# Reading an antibody interface, swap by swap

The target is a DUF3848 domain-containing protein from a Clostridiaceae bacterium.

Target sequence: MEEKIRQELYSKMEKELKDYKDSLKSKTPEEIMNSAYQLALKEEMICNFYPECLIYDIEDIKRLNKKSQPLQELYDDWMDSDMNINQLLEDNINDYFLKLKDEQEKKKNNRER

Starting antibody Fv, numbered sequentially along each chain: VH: DVQLVESGGGLVQPGGSLRLSCTVSGIDVDDYDFTWVRQAPGKGLEYIGYIWRDGSADYADSVKGRFTISKDTSKNTVYLQMNSLRAEDTAVYYCARFSYKLYAFDLWGQGTLVTVSS VL: DIQMTQSPSTLSASVGDRVTITCQSSQNSSRGFALSWYQQKPGKAPKLLIYWTSKLQSGVPSRFSGSGSGTEFTLTISSLQPDDFATYYCAGARIGDGWTFGQGTKLEIK

Backbone model:
């Protein structure tokens, strides 16, 4: 029962994403480049709704399934939000710097042996 | 048991039309998505198109505009309507079930041969 | 659409050998990229072996395994058996796109 509803939403999202990608094929190269962020976000967002991924409560899935274009709804909401992706990038880059430091320390330790 | 059985293949002249059937048993055709995949003699598998459970379909560029995928819930059957057939359409045509749990084609029919020749 | 390129086209091996078949995608894959492996014996329909890159389909022997990321994916048979003589195909799709099959790898047993 819940599985069927999750599959229904995901199938709708897949079709929506396909239609969006198809709509870009008739646009100019400039228009396609200006759509890159929206395309990337929709491609990432849909992955959270894979039917075996039980991140969201079934009642929230049902509410979203009432929308005819659920990915567009999520994208529009994202664009209206005060979300700050820069903090995520900063954290990831800091983690990478820690890896580089660890690699440098390992090389130093091996040479001092 | 769950089965997919293709039928309707045969010999057809270039420019002709043919409708293939994929008869589904053991499951409801409205609970799954389906695909058509073809294999020319001695060649590999080629994706042709896909039908969502709501009846919407999508197609590979090689057949877009010539082929139509549809279904009939009352007969539990998926169809492939092939128009303007060409010699390069000669192949064994398979239908397959798409599984969202696996995100793959987990059940295949045995195929039906379509030969396009004068 | 994504292109899928398999190598080798033909592979000869002996029973008991470890065999690796490679599939490369034309675009970098992400978590929204599905990759599956199929086995096809002469005159038969394809059979699903591996889904989501590395997950083993029910009823498939554990000697089969899959791995990969980015643009490179592999199917491995850890100890080749006579029943494994077949042609193997990868199939890949970005979510929302059409599916593409690799051209196939024919596995011949010496």
């Amino acid at each position: 029962m819940e599985e069927k509803i999750r599959q229904e939403l995901y199938s709708k999202m897949e079709k929506e994403l396909k239609d969006y990608k198809d709509s870009l094929k008739s646009k100019t190269p400039e228009e396609i480049m200006n759509s890159a962020y929206q395309l990337a976000l929709k491609e990432e967002m849909i992955c959270n709704f894979y039917p075996e991924c039980l991140i969201y409560d079934i009642e929230d899935i049902k509410r979203l399934n009432k929308k005819s274009q659920p990915l567009q709804e999520l994208y529009d909401d994202w664009m209206d939000s005060d979300m700050n992706i820069n903090q995520l990038l900063e954290d990831n880059i800091n983690d990478y710097f820690l890896k580089l430091k660890d690699e440098q320390e390992k090389k130093k330790n091996n040479r001092e042996r | 048991d769950v089965q997919l059985v293709e039928s309707g293949g045969g010999l057809v002249q270039p420019g002709g039309s043919l409708r293939l059937s994929c008869t589904v048993s053991g499951i409801d055709v409205d609970d799954y998505d389906f695909t058509w995949v073809r294999q020319a003699p001695g060649k590999g598998l080629e994706y042709i198109g896909y039908i969502w459970r709501d009846g919407s379909a999508d197609y590979a560029d090689s057949v877009k505009g010539r082929f139509t995928i549809s279904k009939d819930t009352s007969k539990n059957t998926v169809y492939l309507q092939m128009n303007s057939l060409r010699a390069e359409d000669t192949a064994v045509y398979y239908c397959a079930r798409f599984s969202y749990k696996l995100y793959a084609f987990d059940l295949w029919g045995q195929g039906t041969l379509v030969t396009v020749s004068s | 659409d994504i292109q899928m390129t398999q190598s080798p086209s033909t592979l000869s091996a002996s029973v008991g050998d470890r065999v690796t078949i490679t599939c490369q995608s034309s675009q970098n894959s992400s978590r929204g990229f599905a990759l599956s492996w199929y086995q096809q014996k002469p005159g038969k329909a394809p059979k699903l072996l591996i889904y989501w890159t590395s997950k083993l389909q029910s009823g498939v022997p554990s000697r089969f395994s899959g791995s990969g990321s980015g643009t490179e994916f592999t199917l491995t048979i850890s100890s080749l058996q006579p029943d494994d003589f077949a042609t193997y195909y990868c199939a890949g799709a970005r979510i929302g796109d059409g599916w593409t099959f690799g051209q196939g790898t024919k596995l011949e047993i010496k």

Every structure and change in binding here is predicted by computation rather than measured.

## 1. Heavy 52 and 53

We swap heavy tryptophan 52 to tyrosine and heavy arginine 53 to isoleucine. The tryptophan rests against target Ser11, Lys15 and Lys18, and the arginine hydrogen-bonds to target Gln7. Does this variant gain or lose affinity?

Prediction: It gains affinity and becomes the parent sequence.

Heavy Tyr52 lies against target Glu14 and Lys15. Heavy Ile53 covers target Gln7, Glu8 and Ser11, with a backbone hydrogen bond to that serine. Heavy Asp58 moves its salt bridge from target Lys18 to Lys15. Smaller side chains may seat the loop better on this helix, but neither swap can take the credit alone.

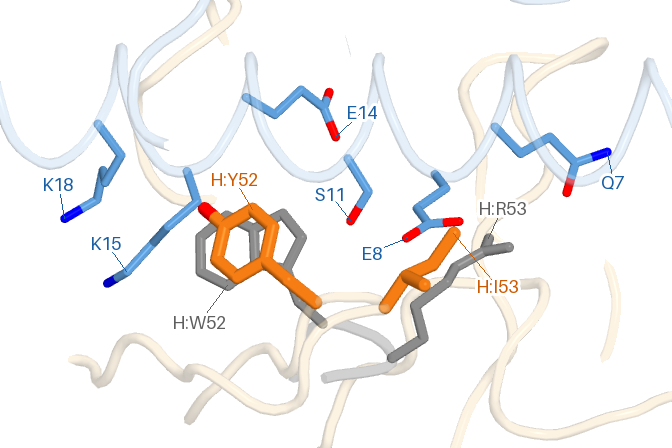
Heavy tryptophan 52 to tyrosine and arginine 53 to isoleucine, old side chains gray and new orange, with target Gln7, Ser11, Glu14 and Lys15 in blue. Dashes in these pictures mark polar contacts in a single prediction; the text goes by what most predictions agree on, which may be fewer bonds.

## 2. Heavy 53 and light 97

Now we swap heavy isoleucine 53 to asparagine and light aspartate 97 to glutamate. The isoleucine covers target Gln7, Glu8 and Ser11, while the aspartate pairs with target Lys21. What happens to binding strength?

Prediction: It decreases sharply, so the parent sequence stays.

The variant cannot be placed reliably. Lost nonpolar packing or an overlong acid could be responsible.

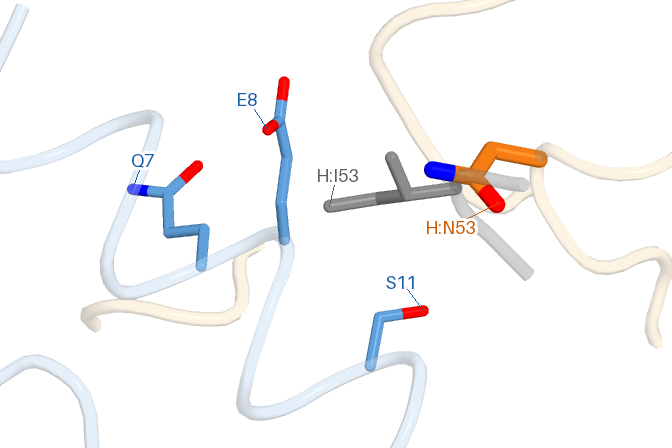
Heavy isoleucine 53 to asparagine, beside target Gln7, Glu8 and Ser11.

## 3. Light 95 and 97

Take light isoleucine 95 to glutamate with light aspartate 97 to tyrosine. The isoleucine touches target Ile46 and Tyr50, and both residues engage target Lys21, by backbone hydrogen bond and salt bridge respectively. Does the pair help or hurt?

Prediction: It hurts badly and is dropped.

No dependable structure emerges. Plausibly, a charge sits poorly on the nonpolar patch, and tyrosine cannot replace the salt bridge.

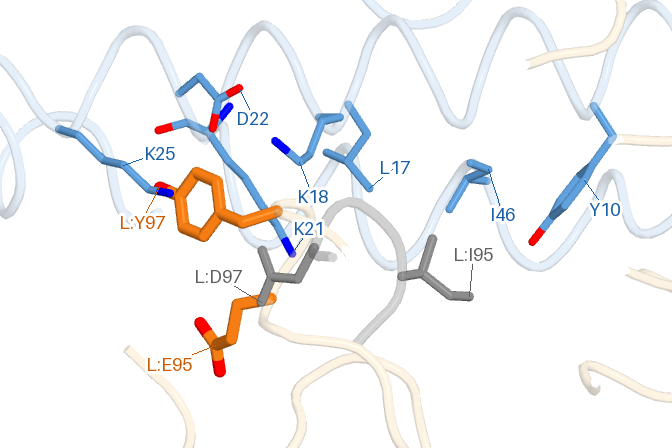
Light isoleucine 95 to glutamate and aspartate 97 to tyrosine, overlaid on the parent's pose near target Leu17, Lys21 and Ile46.

## 4. Light 95

Consider light isoleucine 95 to valine alone, trimming one carbon from the side chain against target Ile46 and Tyr50. Is this a better binder than the parent sequence?

Prediction: Yes, it is the better binder, and we carry it forward.

Valine keeps those contacts and the backbone bond to target Lys21, and adds target Leu17 and Glu43. The light Gly96 backbone gains a hydrogen bond to target Glu14. The shorter branch probably lets the loop settle between the helices.

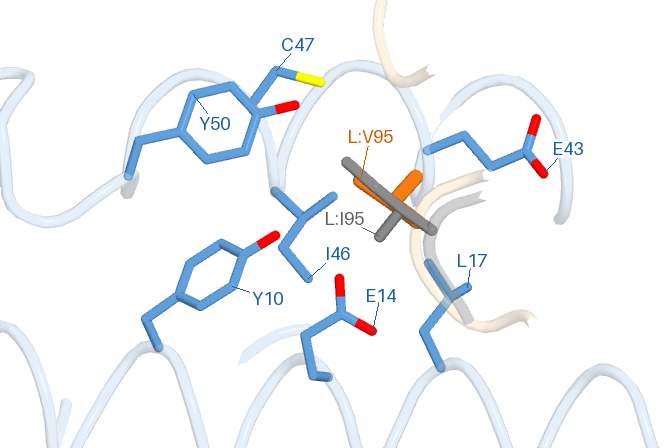
Light isoleucine 95 to valine, among target Leu17, Glu43, Ile46 and Tyr50.

## 5. Light 31

Next comes light arginine 31 to phenylalanine. On the target, the arginine forms a salt bridge with Glu44, leans on Cys47 and hydrogen-bonds to Asn48. Is binding up, down or flat?

Prediction: Down. We keep arginine.

The ring touches target Glu43 and Glu44 but offers neither charge nor a hydrogen-bond donor, likely a poor trade on an acidic patch.

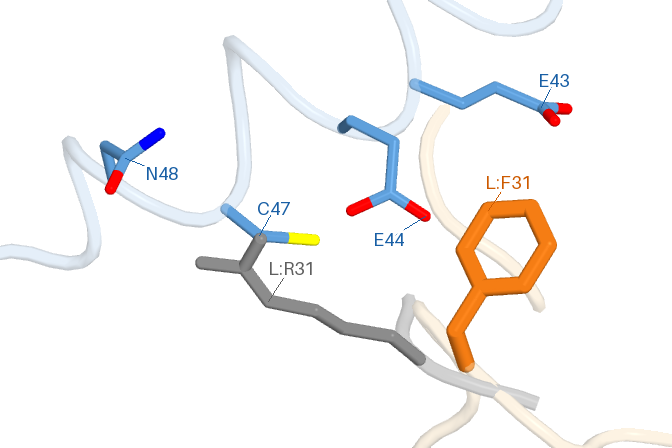
Light arginine 31 to phenylalanine, with target Glu43, Glu44, Cys47 and Asn48.

## 6. Heavy 100

Swapping heavy tyrosine 100 to glutamate replaces a ring nestled against target Gln7, Tyr10 and Pro51. Is affinity gained or lost?

Prediction: Much affinity is lost, and tyrosine stays.

The modelled placement is too uncertain to read. A flexible acid presumably cannot stand in for the broad aromatic face.

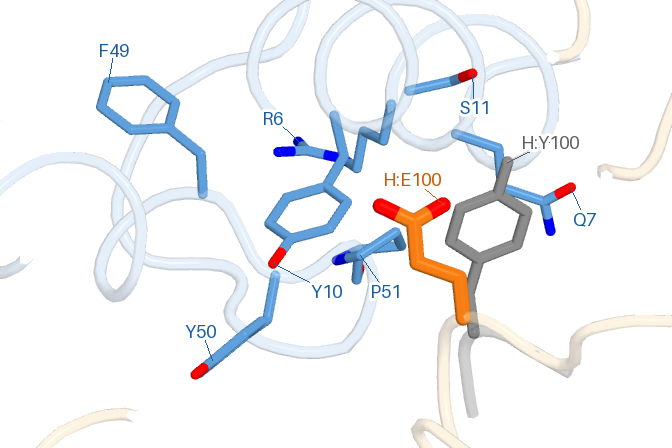
Heavy tyrosine 100 to glutamate, overlaid on the parent's pose near target Gln7, Tyr10 and Pro51.

## 7. Heavy 33

Heavy Asp33 hydrogen-bonds to target Ser11. How does swapping aspartate 33 to phenylalanine affect binding strength?

Prediction: It decreases greatly, and the swap is discarded.

The ring contacts target Gln7 and Ser11, but heavy Tyr52 loses its packing against target Glu14, and heavy Ile53 against target Gln7. The added bulk may dislodge its neighbours, outweighing new contacts made by heavy Tyr100.

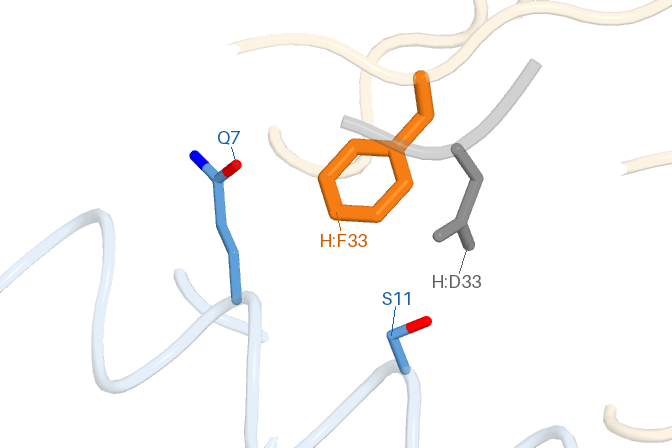
Heavy aspartate 33 to phenylalanine, beside target Gln7 and Ser11.

## 8. Heavy 103

Heavy Tyr103 hydrogen-bonds to target Tyr10 and Glu14 and presses against target Tyr10 and Tyr50. Does tyrosine 103 to isoleucine help or hurt?

Prediction: It helps, giving a new parent sequence.

Isoleucine retains only target Tyr50, while heavy Tyr100 picks up target Ser11. These contacts do not readily explain the gain; perhaps a smaller side chain eases the loop's fit.

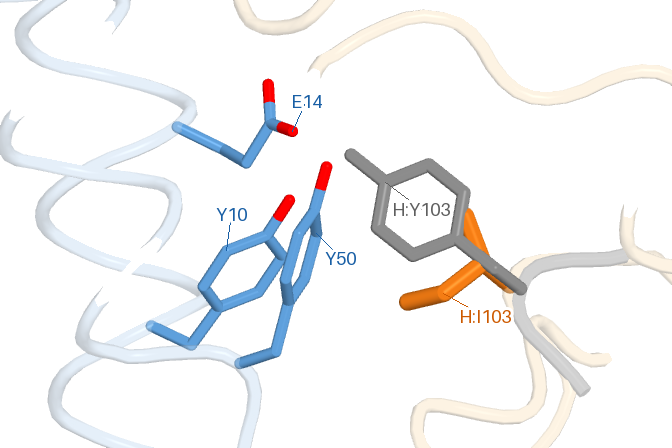
Heavy tyrosine 103 to isoleucine, with target Tyr10, Glu14 and Tyr50.

## 9. Light 96

Light glycine 96 to asparagine adds a side chain where the backbone bonds to target Glu14. Does the variant outdo the parent sequence?

Prediction: No, it is a far poorer binder. Glycine remains.

Without a trustworthy pose, we can only suspect that the loop needs glycine's small size or backbone freedom.

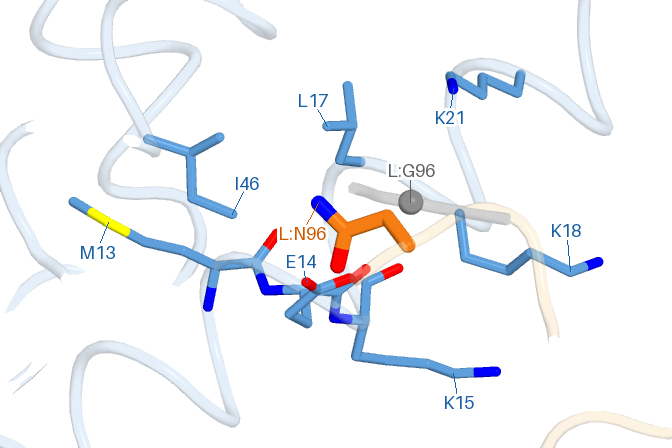
Light glycine 96 to asparagine, overlaid on the parent's pose near target Glu14, Leu17 and Lys18.

## 10. Light 31

Light arginine 31 to serine shortens the residue that reaches target Glu44, Cys47 and Asn48. Up, down or flat?

Prediction: Binding goes down, so the parent sequence holds.

Serine hydrogen-bonds to target Glu44, but the salt bridge and other contacts disappear. Since phenylalanine also falls short, reach and positive charge both seem useful here.

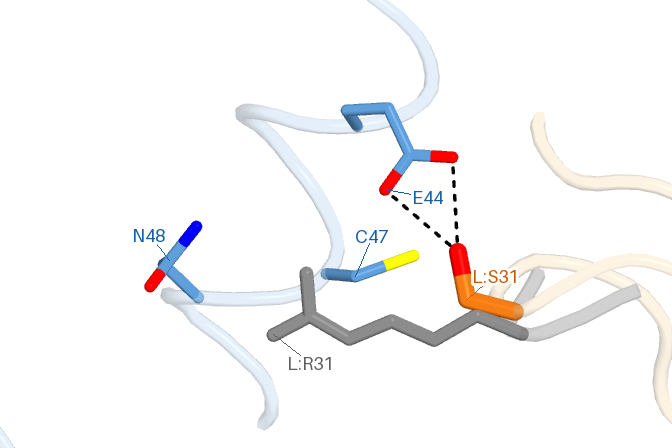
Light arginine 31 to serine, with target Glu44, Cys47 and Asn48.

## 11. Heavy 31

Heavy Asp31 lies against target Lys4 and forms a salt bridge with it. Does aspartate 31 to glutamate gain or lose affinity?

Prediction: Neither; affinity is about the same, and aspartate stays.

Glutamate still touches the lysine but loses the salt bridge, suggesting that this pairing contributes little.

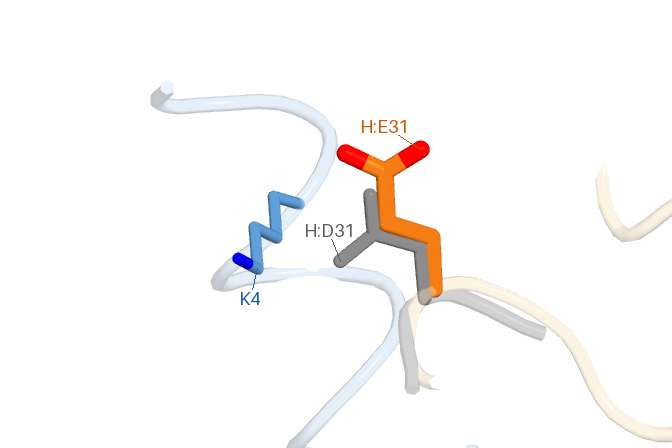
Heavy aspartate 31 to glutamate, beside target Lys4.

## 12. Heavy 31

Heavy aspartate 31 to glutamine removes the charge facing target Lys4. What is the impact on binding strength?

Prediction: It is essentially unaffected, and we keep the parent sequence.

Glutamine also rests on the lysine, so the charge appears dispensable.

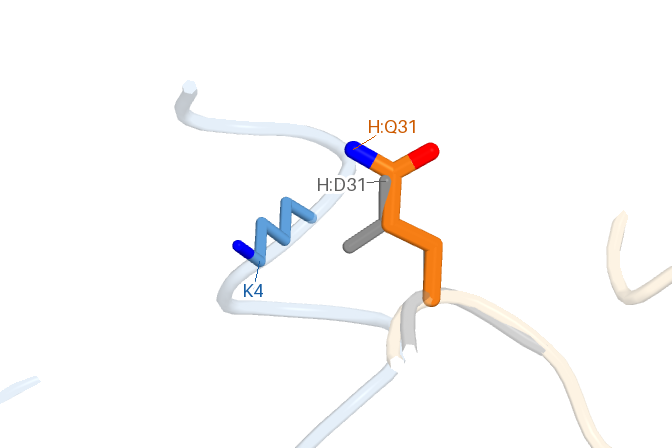
Heavy aspartate 31 to glutamine, beside target Lys4.

## 13. Heavy 53

Heavy Ile53 covers target Gln7, Glu8 and Ser11. Does isoleucine 53 to lysine help or hurt?

Prediction: It hurts severely, and isoleucine stays.

Lysine touches only target Ser11 and forms no salt bridge with target Glu8. Heavy Ala57 and Asp58 also lose their bonds to target Lys15. Compact nonpolar packing here may position the whole loop.

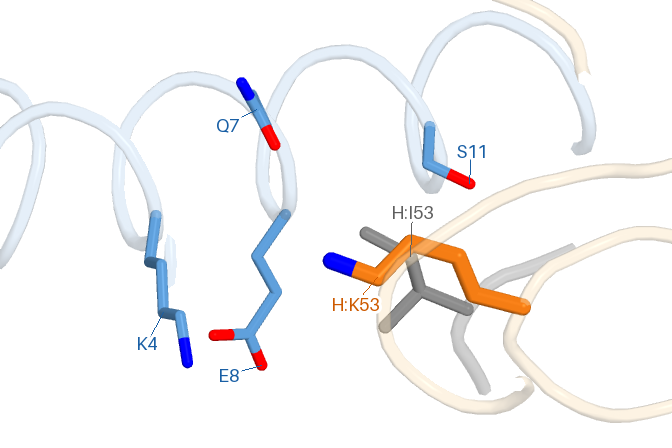
Heavy isoleucine 53 to lysine, with target Lys4, Gln7, Glu8 and Ser11.

## 14. Light 31 and 95

We combine light arginine 31 to serine with light valine 95 to alanine. The arginine holds target Glu44, Cys47 and Asn48; the valine meets target Leu17, Glu43, Ile46 and Tyr50. Is this a better binder?

Prediction: No, it is much poorer and is set aside.

Its position on the target is unresolved. The drop exceeds that of serine alone, suggesting that alanine is too small to fill valine's place.

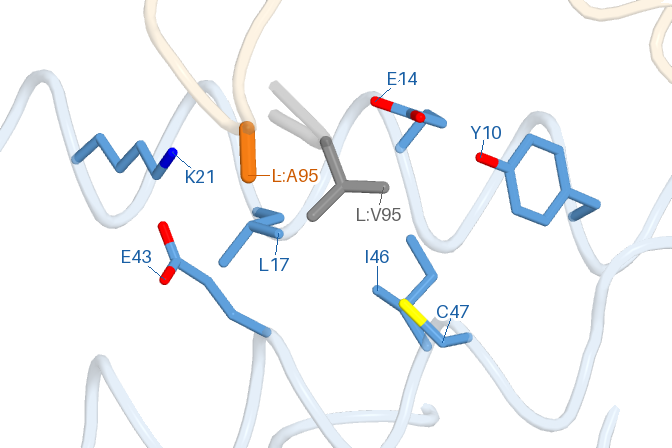
Light valine 95 to alanine, overlaid on the parent's pose near target Leu17, Glu43 and Ile46.

## What this target wants

The best design carries heavy Tyr52, Ile53 and Ile103 and light Val95. It is predicted to bind far better than the start, with moderate confidence in its interface.

Final sequence: VH: DVQLVESGGGLVQPGGSLRLSCTVSGIDVDDYDFTWVRQAPGKGLEYIGYIYIDGSADYADSVKGRFTISKDTSKNTVYLQMNSLRAEDTAVYYCARFSYKLIAFDLWGQGTLVTVSS VL: DIQMTQSPSTLSASVGDRVTITCQSSQNSSRGFALSWYQQKPGKAPKLLIYWTSKLQSGVPSRFSGSGSGTEFTLTISSLQPDDFATYYCAGARVGDGWTFGQGTKLEIK

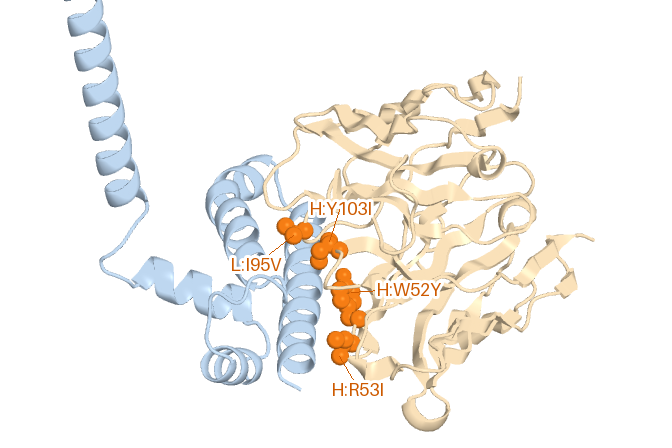
The final complex, target pale blue and binder pale orange, with changed side chains as orange spheres.

Along the target's first helix, the predictions favor heavy Tyr52 together with a compact, nonpolar heavy Ile53, and an aromatic ring at heavy 100. Around target Tyr50, they favor modest branched side chains: isoleucine at heavy 103 and valine at light 95. Light 31 does best as an arginine reaching target Glu44. Light Asp97 pairs with target Lys21, though no variant isolates its value, and heavy 31 tolerates glutamate or glutamine.

The predictions argue against lysine at heavy 53, an acid at heavy 100, added bulk at heavy 33 or light Gly96, and probably shrinking light 95 below valine.